The target is a thioesterase from Actinomycetota, possibly a single domain of the enzyme. The site consists mainly of β-strands, together with the N-terminus, a loop and one helix residue. The binder is a nanobody that meets this surface with its three complementarity-determining regions (CDRs) and part of its framework.

Target sequence: MIETASVTHVVTADDTALALGSGDLEVLATPRVLAWIEEATCAALDLQPGQTSVGTRVDLEHLAASPVGAEVTATATVLLTDGRLVRFQVVAQDASGTLLASGEVRRVVVDRERFLSRITPVGD

Starting nanobody: QVQLVESGGGVVQPGRSLRLSCAASGFTFDDRLLGWYRQAPGKQRELVASIFTNYDLTNYADSVKGRFTISRDNSKNTMYLQMNSLKPEDTAVYYCATWPILRQRTRGYGHWGQGTQVTVSS

Folding the sequences together gives this model.
């Protein structure tokens, strides 16, 4: 089954490049656009209990600036599933339908407990 | 309601061309991702080409870049795949598919055609 999902956010002062440290302008940060896009990729998946997914590759163009107060919708569409690998085509757009970003995201569906067990804790 | 019907498949010799058509009904092409996929025997379905209709933003699989062209004619509600310089490895069932571009918080599902066979052999 191929699915698509979207999420909508209004840009706040906390979402800017200045606030995130990814630049010095008070405009929507590229990392924040990516976070909203990944939120949409997660919403497009229909996972079983005990499963999660992890991002493994991002190819993104951030094509236009968005001011604080702008409404942004990120949409992710499952293009292909190959075993546990899921490839998404993604876009972000403003309220008028202007293209803000486009690209591809890859996620891998994994067992939550097995994935976490392989992570070495920091310290000790 | 939403229907996609492929046509234009057939048997051709290597190096020749085919044009596939995908006739759509029950929706218009506004605000949609349209795509061509193919599936060879024993292989997984793969993306061949896609287009976001609002932006005319196209993507192609590396294996077909420069040889295949996706296009559409809104007045006929039809999408096309022009396949030039065909190779035996292009042999597959070709499917068209569509998804809405969502402007509100929501989820959607894709719709698929039944497929058309393309066979490239000497």
């Amino acid at each position: 089954m191929i699915e698509t999902a979207s999420v909508t956010h209004v840009v706040t002062a906390d979402d800017t490049a200045l606030a995130l440290g990814s630049g010095d302008l008070e405009v929507l940060a590229t990392p924040r656009v990516l976070a909203w896009i990944e939120e949409a990729t997660c919403a497009a998946l229909d996972l079983q209990p005990g499963q999660t997914s992890v991002g493994t590759r991002v190819d993104l163009e951030h094509l236009a600036a968005s001011p604080v107060g702008a409404e942004v919708t990120a949409t992710a569409t499952v293009l292909l599933t190959d075993g546990r690998l899921v490839r998404f085509q993604v876009v972000a757009q403003d309220a008028s339908g202007t293209l803000l970003a486009s690209g591809e995201v890859r996620r891998v569906v994994v067992d939550r407990e097995r994935f976490l067990s392989r992570i070495t804790p920091v310290g000790d | 309601q939403v229907q996609l019907v492929e046509s234009g498949g057939g048997v051709v010799q290597p190096g020749r061309s085919l044009r596939l058509s995908c006739a759509a009904s029950g929706f218009t092409f506004d605000d949609r991702l349209l795509g061509w996929y193919r599936q060879a025997p024993g292989k997984q379905r793969e993306l061949v080409a896609s287009i976001f209709t609002n932006y005319d933003l196209t993507n192609y699989a590396d294996s077909v870049k420069g040889r295949f062209t996706i296009s559409r004619d809104n007045s006929k509600n039809t999408m096309y795949l022009q396949m030039n310089s065909l190779k035996p490895e292009d042999t597959a069932v070709y499917y068209c598919a569509t998804w809405p571009i969502l402007r509100q918080r929501t989820r959607g599902y894709g719709h698929w055609g039944q497929g058309t066979q393309v066979t490239v052999s000497s």

All structures and binding outcomes come from computational prediction, not measurement. Residues are numbered sequentially along each chain, not by an antibody scheme. Mutations are always in the binder, and each trial is built on and compared with the reference, the best design so far.

## Trial 1: Tyr55Val and Gln104His

In CDR2, Tyr55 hydrogen-bonds to target Gln93 and the Gly97 backbone and rests against target Leu99. In CDR3, the Gln104 backbone bonds to target Ser6. Next to the reference, the Tyr55Val/Gln104His variant is predicted to bind worse and is set aside. No reliable pose emerges. Valine lacks tyrosine's reach and hydroxyl, a plausible cause, although the two mutations are not separated.

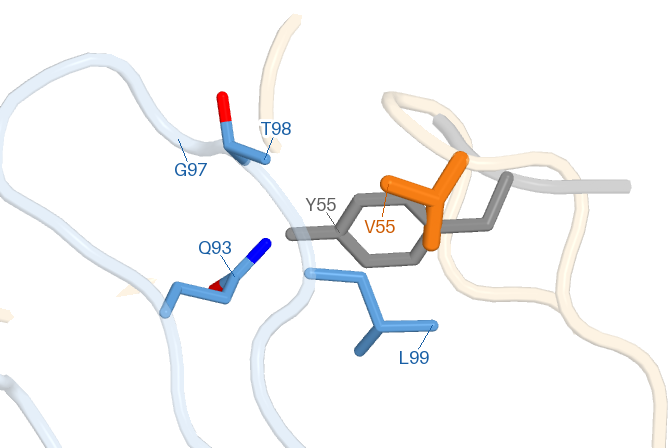
Tyr55Val, with the old side chain in gray, the new one in orange, and target Gln93, Gly97, Thr98 and Leu99 in blue. These views use one predicted model apiece and draw its polar contacts as dashes; the discussion ignores those that don't recur across predictions.

## Trial 2: Arg105Pro and Thr106Gly

In CDR3, Arg105 only grazes target Ser6, Val7, Thr8 and Glu39, while Thr106 pairs backbone to backbone with target Ser6. With Arg105Pro and Thr106Gly, the nanobody is a tighter predicted binder and becomes the reference. Pro105 lies against target Thr8, and Gly106 keeps the pairing. Elsewhere, binder Leu33 gains contact with target Gln89, binder Ser50 loses its bond to that residue, and binder Gln44 bonds to target Asp82. The new pair may fit the loop more closely to the target strand.

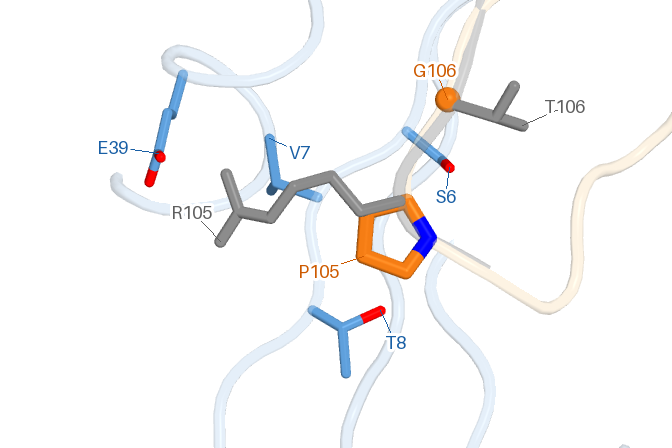
Arg105Pro and Thr106Gly beside target Ser6, Val7, Thr8 and Glu39.

## Trial 3: Tyr109Arg

Tyr109 in CDR3 lies against target Met1 and Ile2. For Tyr109Arg, the model gives impaired binding, so the reference stands. Arginine only skims the target's N-terminus, and binder Gln44 and Leu102 lose hydrogen bonds. An aromatic ring probably suits these two hydrophobic target residues better than a flexible, charged chain.

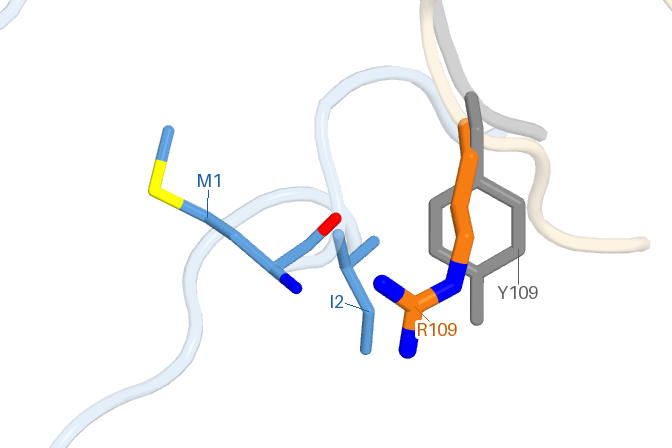
Tyr109Arg beside target Met1 and Ile2.

## Trial 4: Leu33Lys and Phe52Tyr

Leu33 in CDR1 contacts target Thr77 and Gln89, and Phe52 in CDR2 contacts target Gln89 and Val91. When Leu33Lys and Phe52Tyr are tried, predicted binding drops sharply, and neither is kept. The variant cannot be placed with confidence. Burying a lysine charge or crowding in an extra hydroxyl could each be responsible.

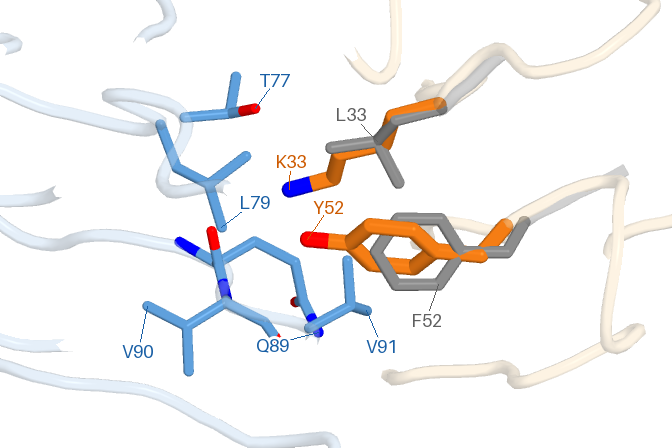
Leu33Lys and Phe52Tyr laid onto the earlier design's pose, with target Thr77, Leu79, Gln89, Val90 and Val91.

## Trial 5: Asp31Asn and Pro105Thr

Asp31 in CDR1 has no consistent target contact, and Pro105 rests on target Thr8. Compared with the reference, the Asp31Asn/Pro105Thr variant is predicted to bind better, and both mutations are carried forward. Thr105 contacts target Val7 and hydrogen-bonds to target Thr8 through both backbone and side chain, while Asn31 only brushes target Gln93. Binder Gln44 and Leu102 lose hydrogen bonds. The contacts point to threonine as the likelier source of the gain, but a contribution from Asn31 is not excluded.

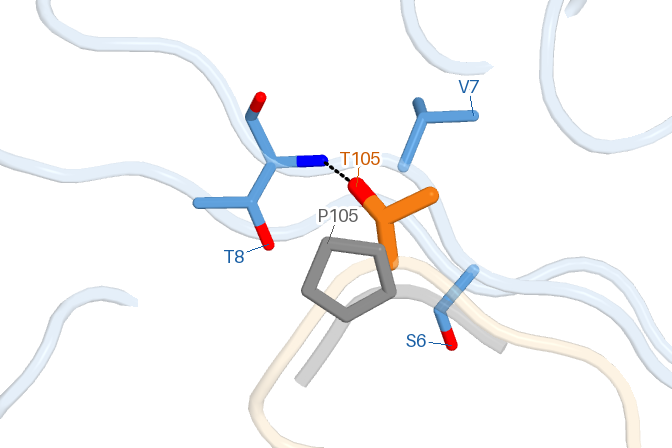
Pro105Thr beside target Ser6, Val7 and Thr8.

## Trial 6: Gly106Ala

Gly106 pairs with the backbone of target Ser6. Gly106Ala yields a looser predicted binder than the reference, so glycine stays. The pairing survives, although binder Trp99 no longer presses against target Glu3. The local contacts do not explain the result; the loop may need a backbone shape that glycine adopts more easily.

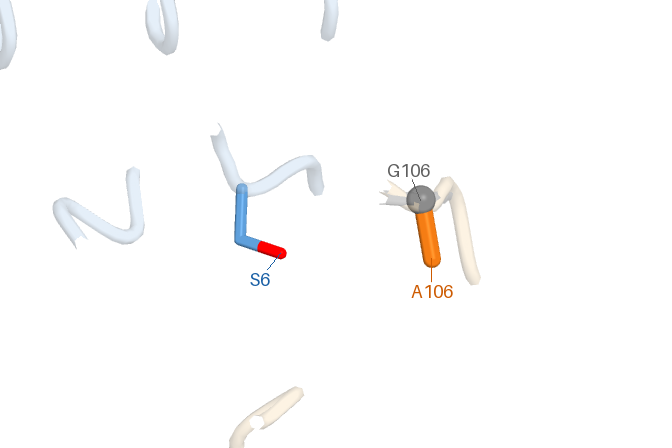
Gly106Ala beside target Ser6.

## Trial 7: Thr105Arg

Thr105 touches target Val7, and its hydroxyl bonds to the backbone of target Thr8. The model reports impaired binding for Thr105Arg, which is not kept. Arginine preserves the Val7 contact and its own backbone bond to Thr8, and adds a salt bridge to target Glu39. That charge pair apparently fails to repay the lost side-chain bond to the target backbone.

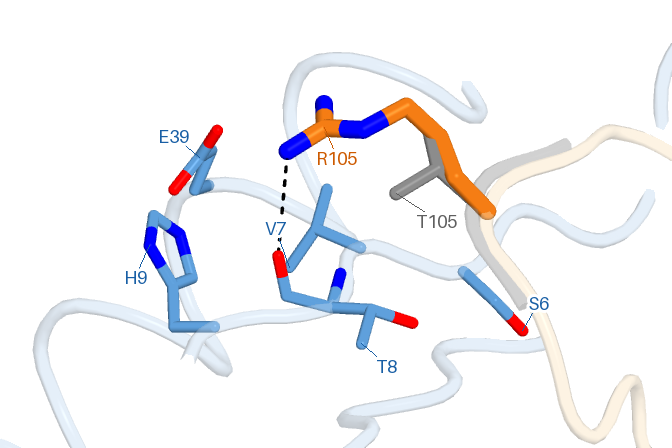
Thr105Arg beside target Ser6, Val7, Thr8, His9 and Glu39.

## Trial 8: Trp99Tyr and Thr105Arg

Trp99 in CDR3 lies against target Glu3 and Thr77 and hydrogen-bonds to Glu3, while Thr105 engages target Val7 and Thr8. With Trp99Tyr and Thr105Arg, computed binding falls steeply, leaving the reference in place. There is no dependable pose. Because Thr105Arg alone costs less, tyrosine probably adds to the damage, perhaps because its hydroxyl fits poorly where the indole sat.

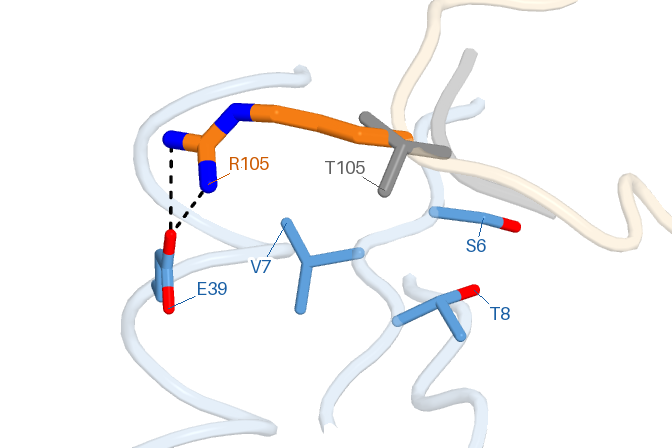
Thr105Arg in this double variant, with target Ser6, Val7, Thr8 and Glu39.

## Trial 9: Trp99Phe and Thr105Arg

The same positions change again: Trp99, on target Glu3 and Thr77, and Thr105, on target Val7 and Thr8. Next to the reference, the Trp99Phe/Thr105Arg variant is predicted to bind worse and is dropped. Phe99 keeps the packing but cannot hydrogen-bond to target Glu3, and Arg105 again reaches target Glu39. Arginine alone could account for the loss, so phenylalanine seems better tolerated here than tyrosine.

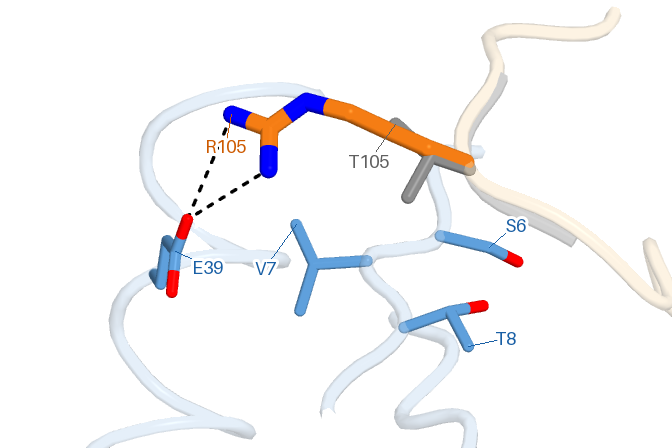
Thr105Arg in the Trp99Phe variant, with target Ser6, Val7, Thr8 and Glu39.

## Trial 10: Leu33Phe and Leu102Gln

Leu33 sits against target Thr77 and Gln89, and Leu102 in CDR3 against target Ser6. Together, Leu33Phe and Leu102Gln make a far looser predicted binder, and the reference is retained. The modelled pose is too uncertain to assign contacts. The ring may be too bulky at position 33, or glutamine too polar at 102.

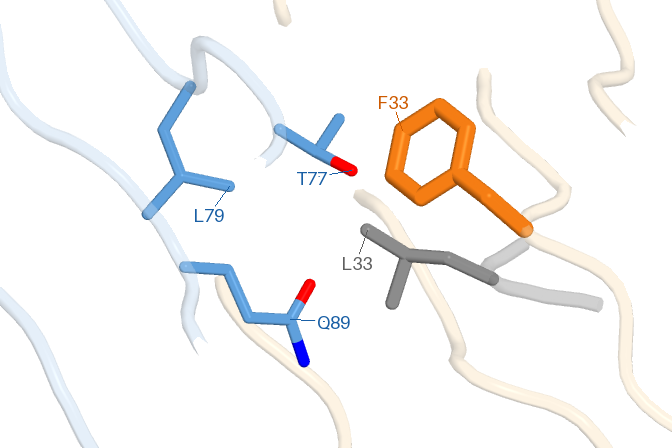
Leu33Phe beside target Thr77, Leu79 and Gln89.

## Trial 11: Ser50Lys and Tyr109Phe

In the current reference, Ser50 in CDR2 hydrogen-bonds to target Gln89, and Tyr109 covers target Met1 and Ile2. The prediction for Ser50Lys with Tyr109Phe is impaired binding, so neither is adopted. Lys50 keeps the bond, contacts target Leu79 and forms a salt bridge with target Glu104, but binder Leu47 loses its contact with Leu79. Phe109 makes only glancing contact with the N-terminus, and binder Arg107 loses its bond to target Ala43. The lost contacts may outweigh the new ones, with either mutation responsible.

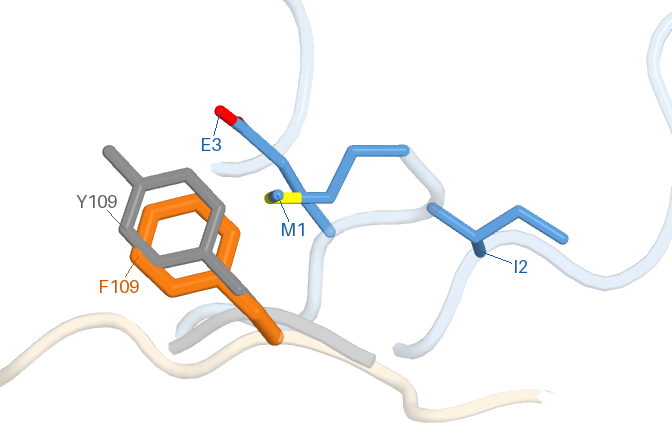
Tyr109Phe beside target Met1, Ile2 and Glu3.

## Trial 12: Phe52Val

Phe52 now rests on target Val91. When Phe52Val is tried, predicted binding rises markedly, and the variant becomes the reference. Val52 contacts target Gln89, while binder Ile101 takes over the contact with Val91. Binder Tyr55 settles against target Gln93, and the Leu102 backbone bonds to target Thr75. The smaller side chain probably lets the neighbouring loops sit closer to the sheet.

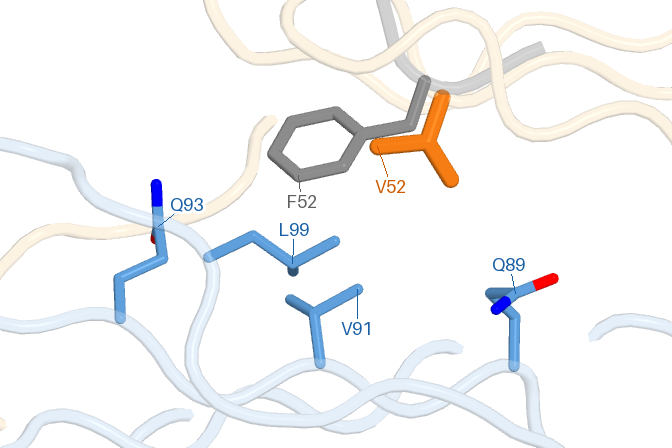
Phe52Val beside target Gln89, Val91, Gln93 and Leu99.

## Trial 13: Arg107Tyr and Gly110Asn

In CDR3, Arg107 leans on target Ile2, and the Gly110 backbone bonds to target Glu3. Relative to the reference, the Arg107Tyr/Gly110Asn variant is predicted to bind far worse and is discarded. No trustworthy pose is obtained. Either a rigid ring at 107 or an added side chain at 110 might disturb the loop's path along the target's N-terminus.

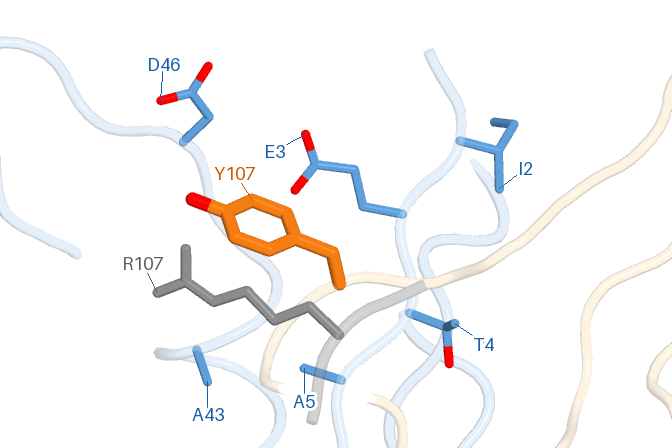
Arg107Tyr beside target Ile2, Glu3, Thr4, Ala5, Ala43 and Asp46.

## Trial 14: Tyr55Ala

Tyr55 lies against target Gln93 and Leu99 and bonds to Gln93 and the Gly97 backbone. Tyr55Ala gives a looser modelled binder, so tyrosine stays. Alanine scarcely reaches target Leu99. New bonds from binder Asn54 and Arg103 to the backbone of target Gly97 and Ala95, respectively, apparently do not compensate. This supports a role for tyrosine's ring and hydroxyl, consistent with trial 1.

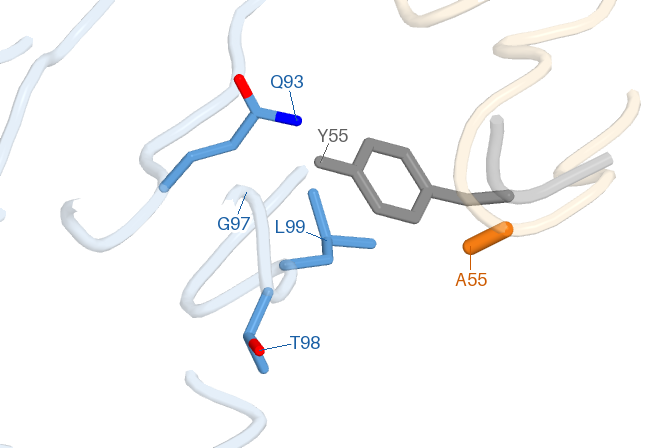
Tyr55Ala beside target Gln93, Gly97, Thr98 and Leu99.

## Trial 15: Leu102Ser and Gly110Tyr

Leu102 touches target Ser6 and bonds through its backbone to target Thr75, while the Gly110 backbone bonds to target Glu3. The model gives severely impaired binding for Leu102Ser with Gly110Tyr, and the reference holds. Ser102 makes backbone bonds to Ser6 and Thr75 but loses leucine's packing, and Tyr110 touches Glu3 without bonding to it. Binder Asn31, Asn59 and Pro100 also lose contacts, suggesting a wider shift that cannot be assigned to one mutation.

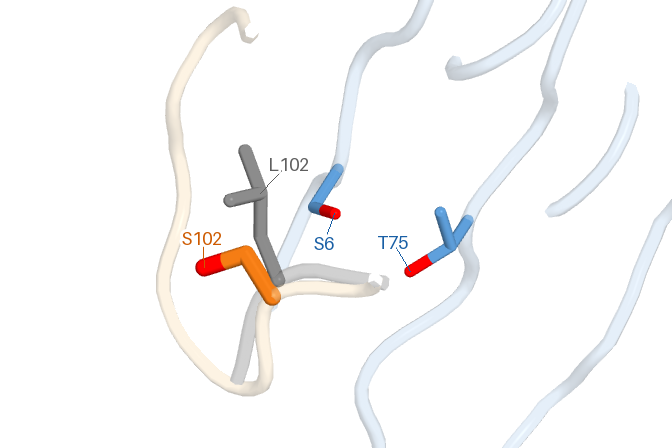
Leu102Ser beside target Ser6 and Thr75.

## Trial 16: Thr105Gln

Thr105 contacts target Val7 and bonds to target Thr8 through backbone and side chain. With Thr105Gln, predicted binding holds about steady, and the reference is unchanged. Glutamine reproduces these contacts, suggesting that a neutral side chain able to bond to the target backbone matters more here than its length.

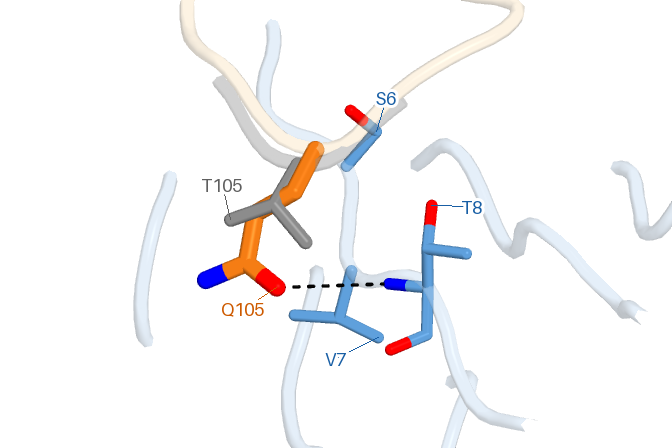
Thr105Gln beside target Ser6, Val7 and Thr8.

## Trial 17: Pro100Val

Pro100 in CDR3 rests against target Thr4. Next to the reference, the Pro100Val variant is predicted to bind far worse and is not kept. Its pose is unresolved, so contacts offer no explanation. Valine is similarly small and nonpolar, which suggests that proline's constraint on the backbone helps shape the loop.

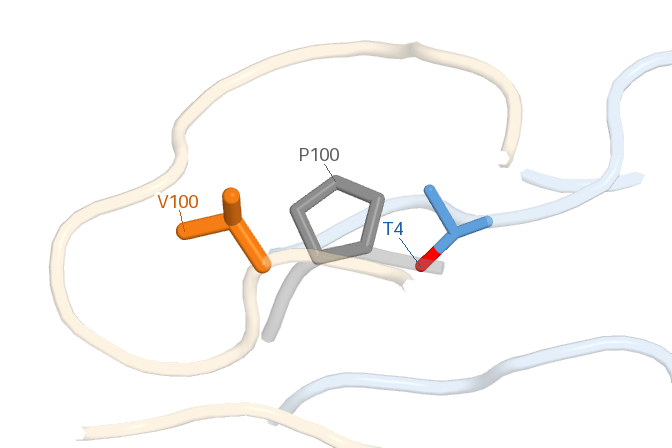
Pro100Val beside target Thr4.

## Overall best design

The best design comes from trial 12. It differs from the start by Asp31Asn, Phe52Val, Arg105Thr and Thr106Gly, and is predicted to bind far better, with a confidently modelled interface.

Final nanobody: QVQLVESGGGVVQPGRSLRLSCAASGFTFDNRLLGWYRQAPGKQRELVASIVTNYDLTNYADSVKGRFTISRDNSKNTMYLQMNSLKPEDTAVYYCATWPILRQTGRGYGHWGQGTQVTVSS

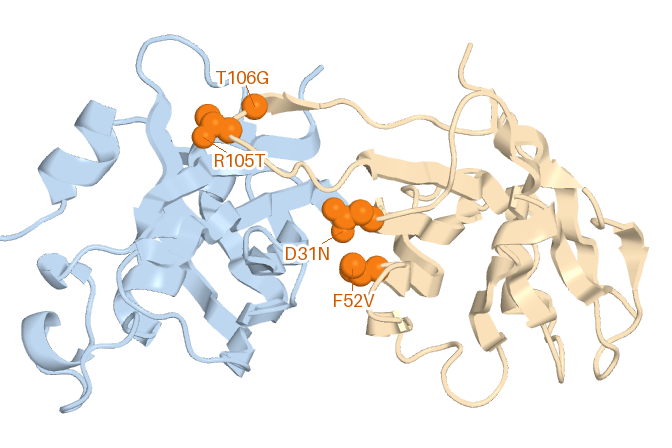
The final complex, with the target in pale blue, the binder in pale orange and side chains that differ from the start as orange spheres.

The predictions favor a CDR3 that follows the target's N-terminal strand, making backbone hydrogen bonds from binder positions 105, 106, 108 and 110. They prefer proline at 100, glycine at 106, neutral threonine or glutamine at 105, and tyrosine at 109 against target Met1 and Ile2. Binder Trp99, Leu102, Arg107 and Gly110 also appear worth keeping, although each is changed only alongside another mutation.

Across the sheet, they favor compact valine at binder position 52 and tyrosine at 55, reaching target Gln93, Gly97 and Leu99. Binder Leu33, varied only in pairs, joins the untested framework residues Tyr37 and Leu47 in covering target Leu79. The predictions disfavor an aromatic ring at 52, a short side chain at 55 and arginine at 105 or 109. No variant that gains a salt bridge improves predicted binding, so close packing and backbone hydrogen bonds appear to serve this site better than added charge.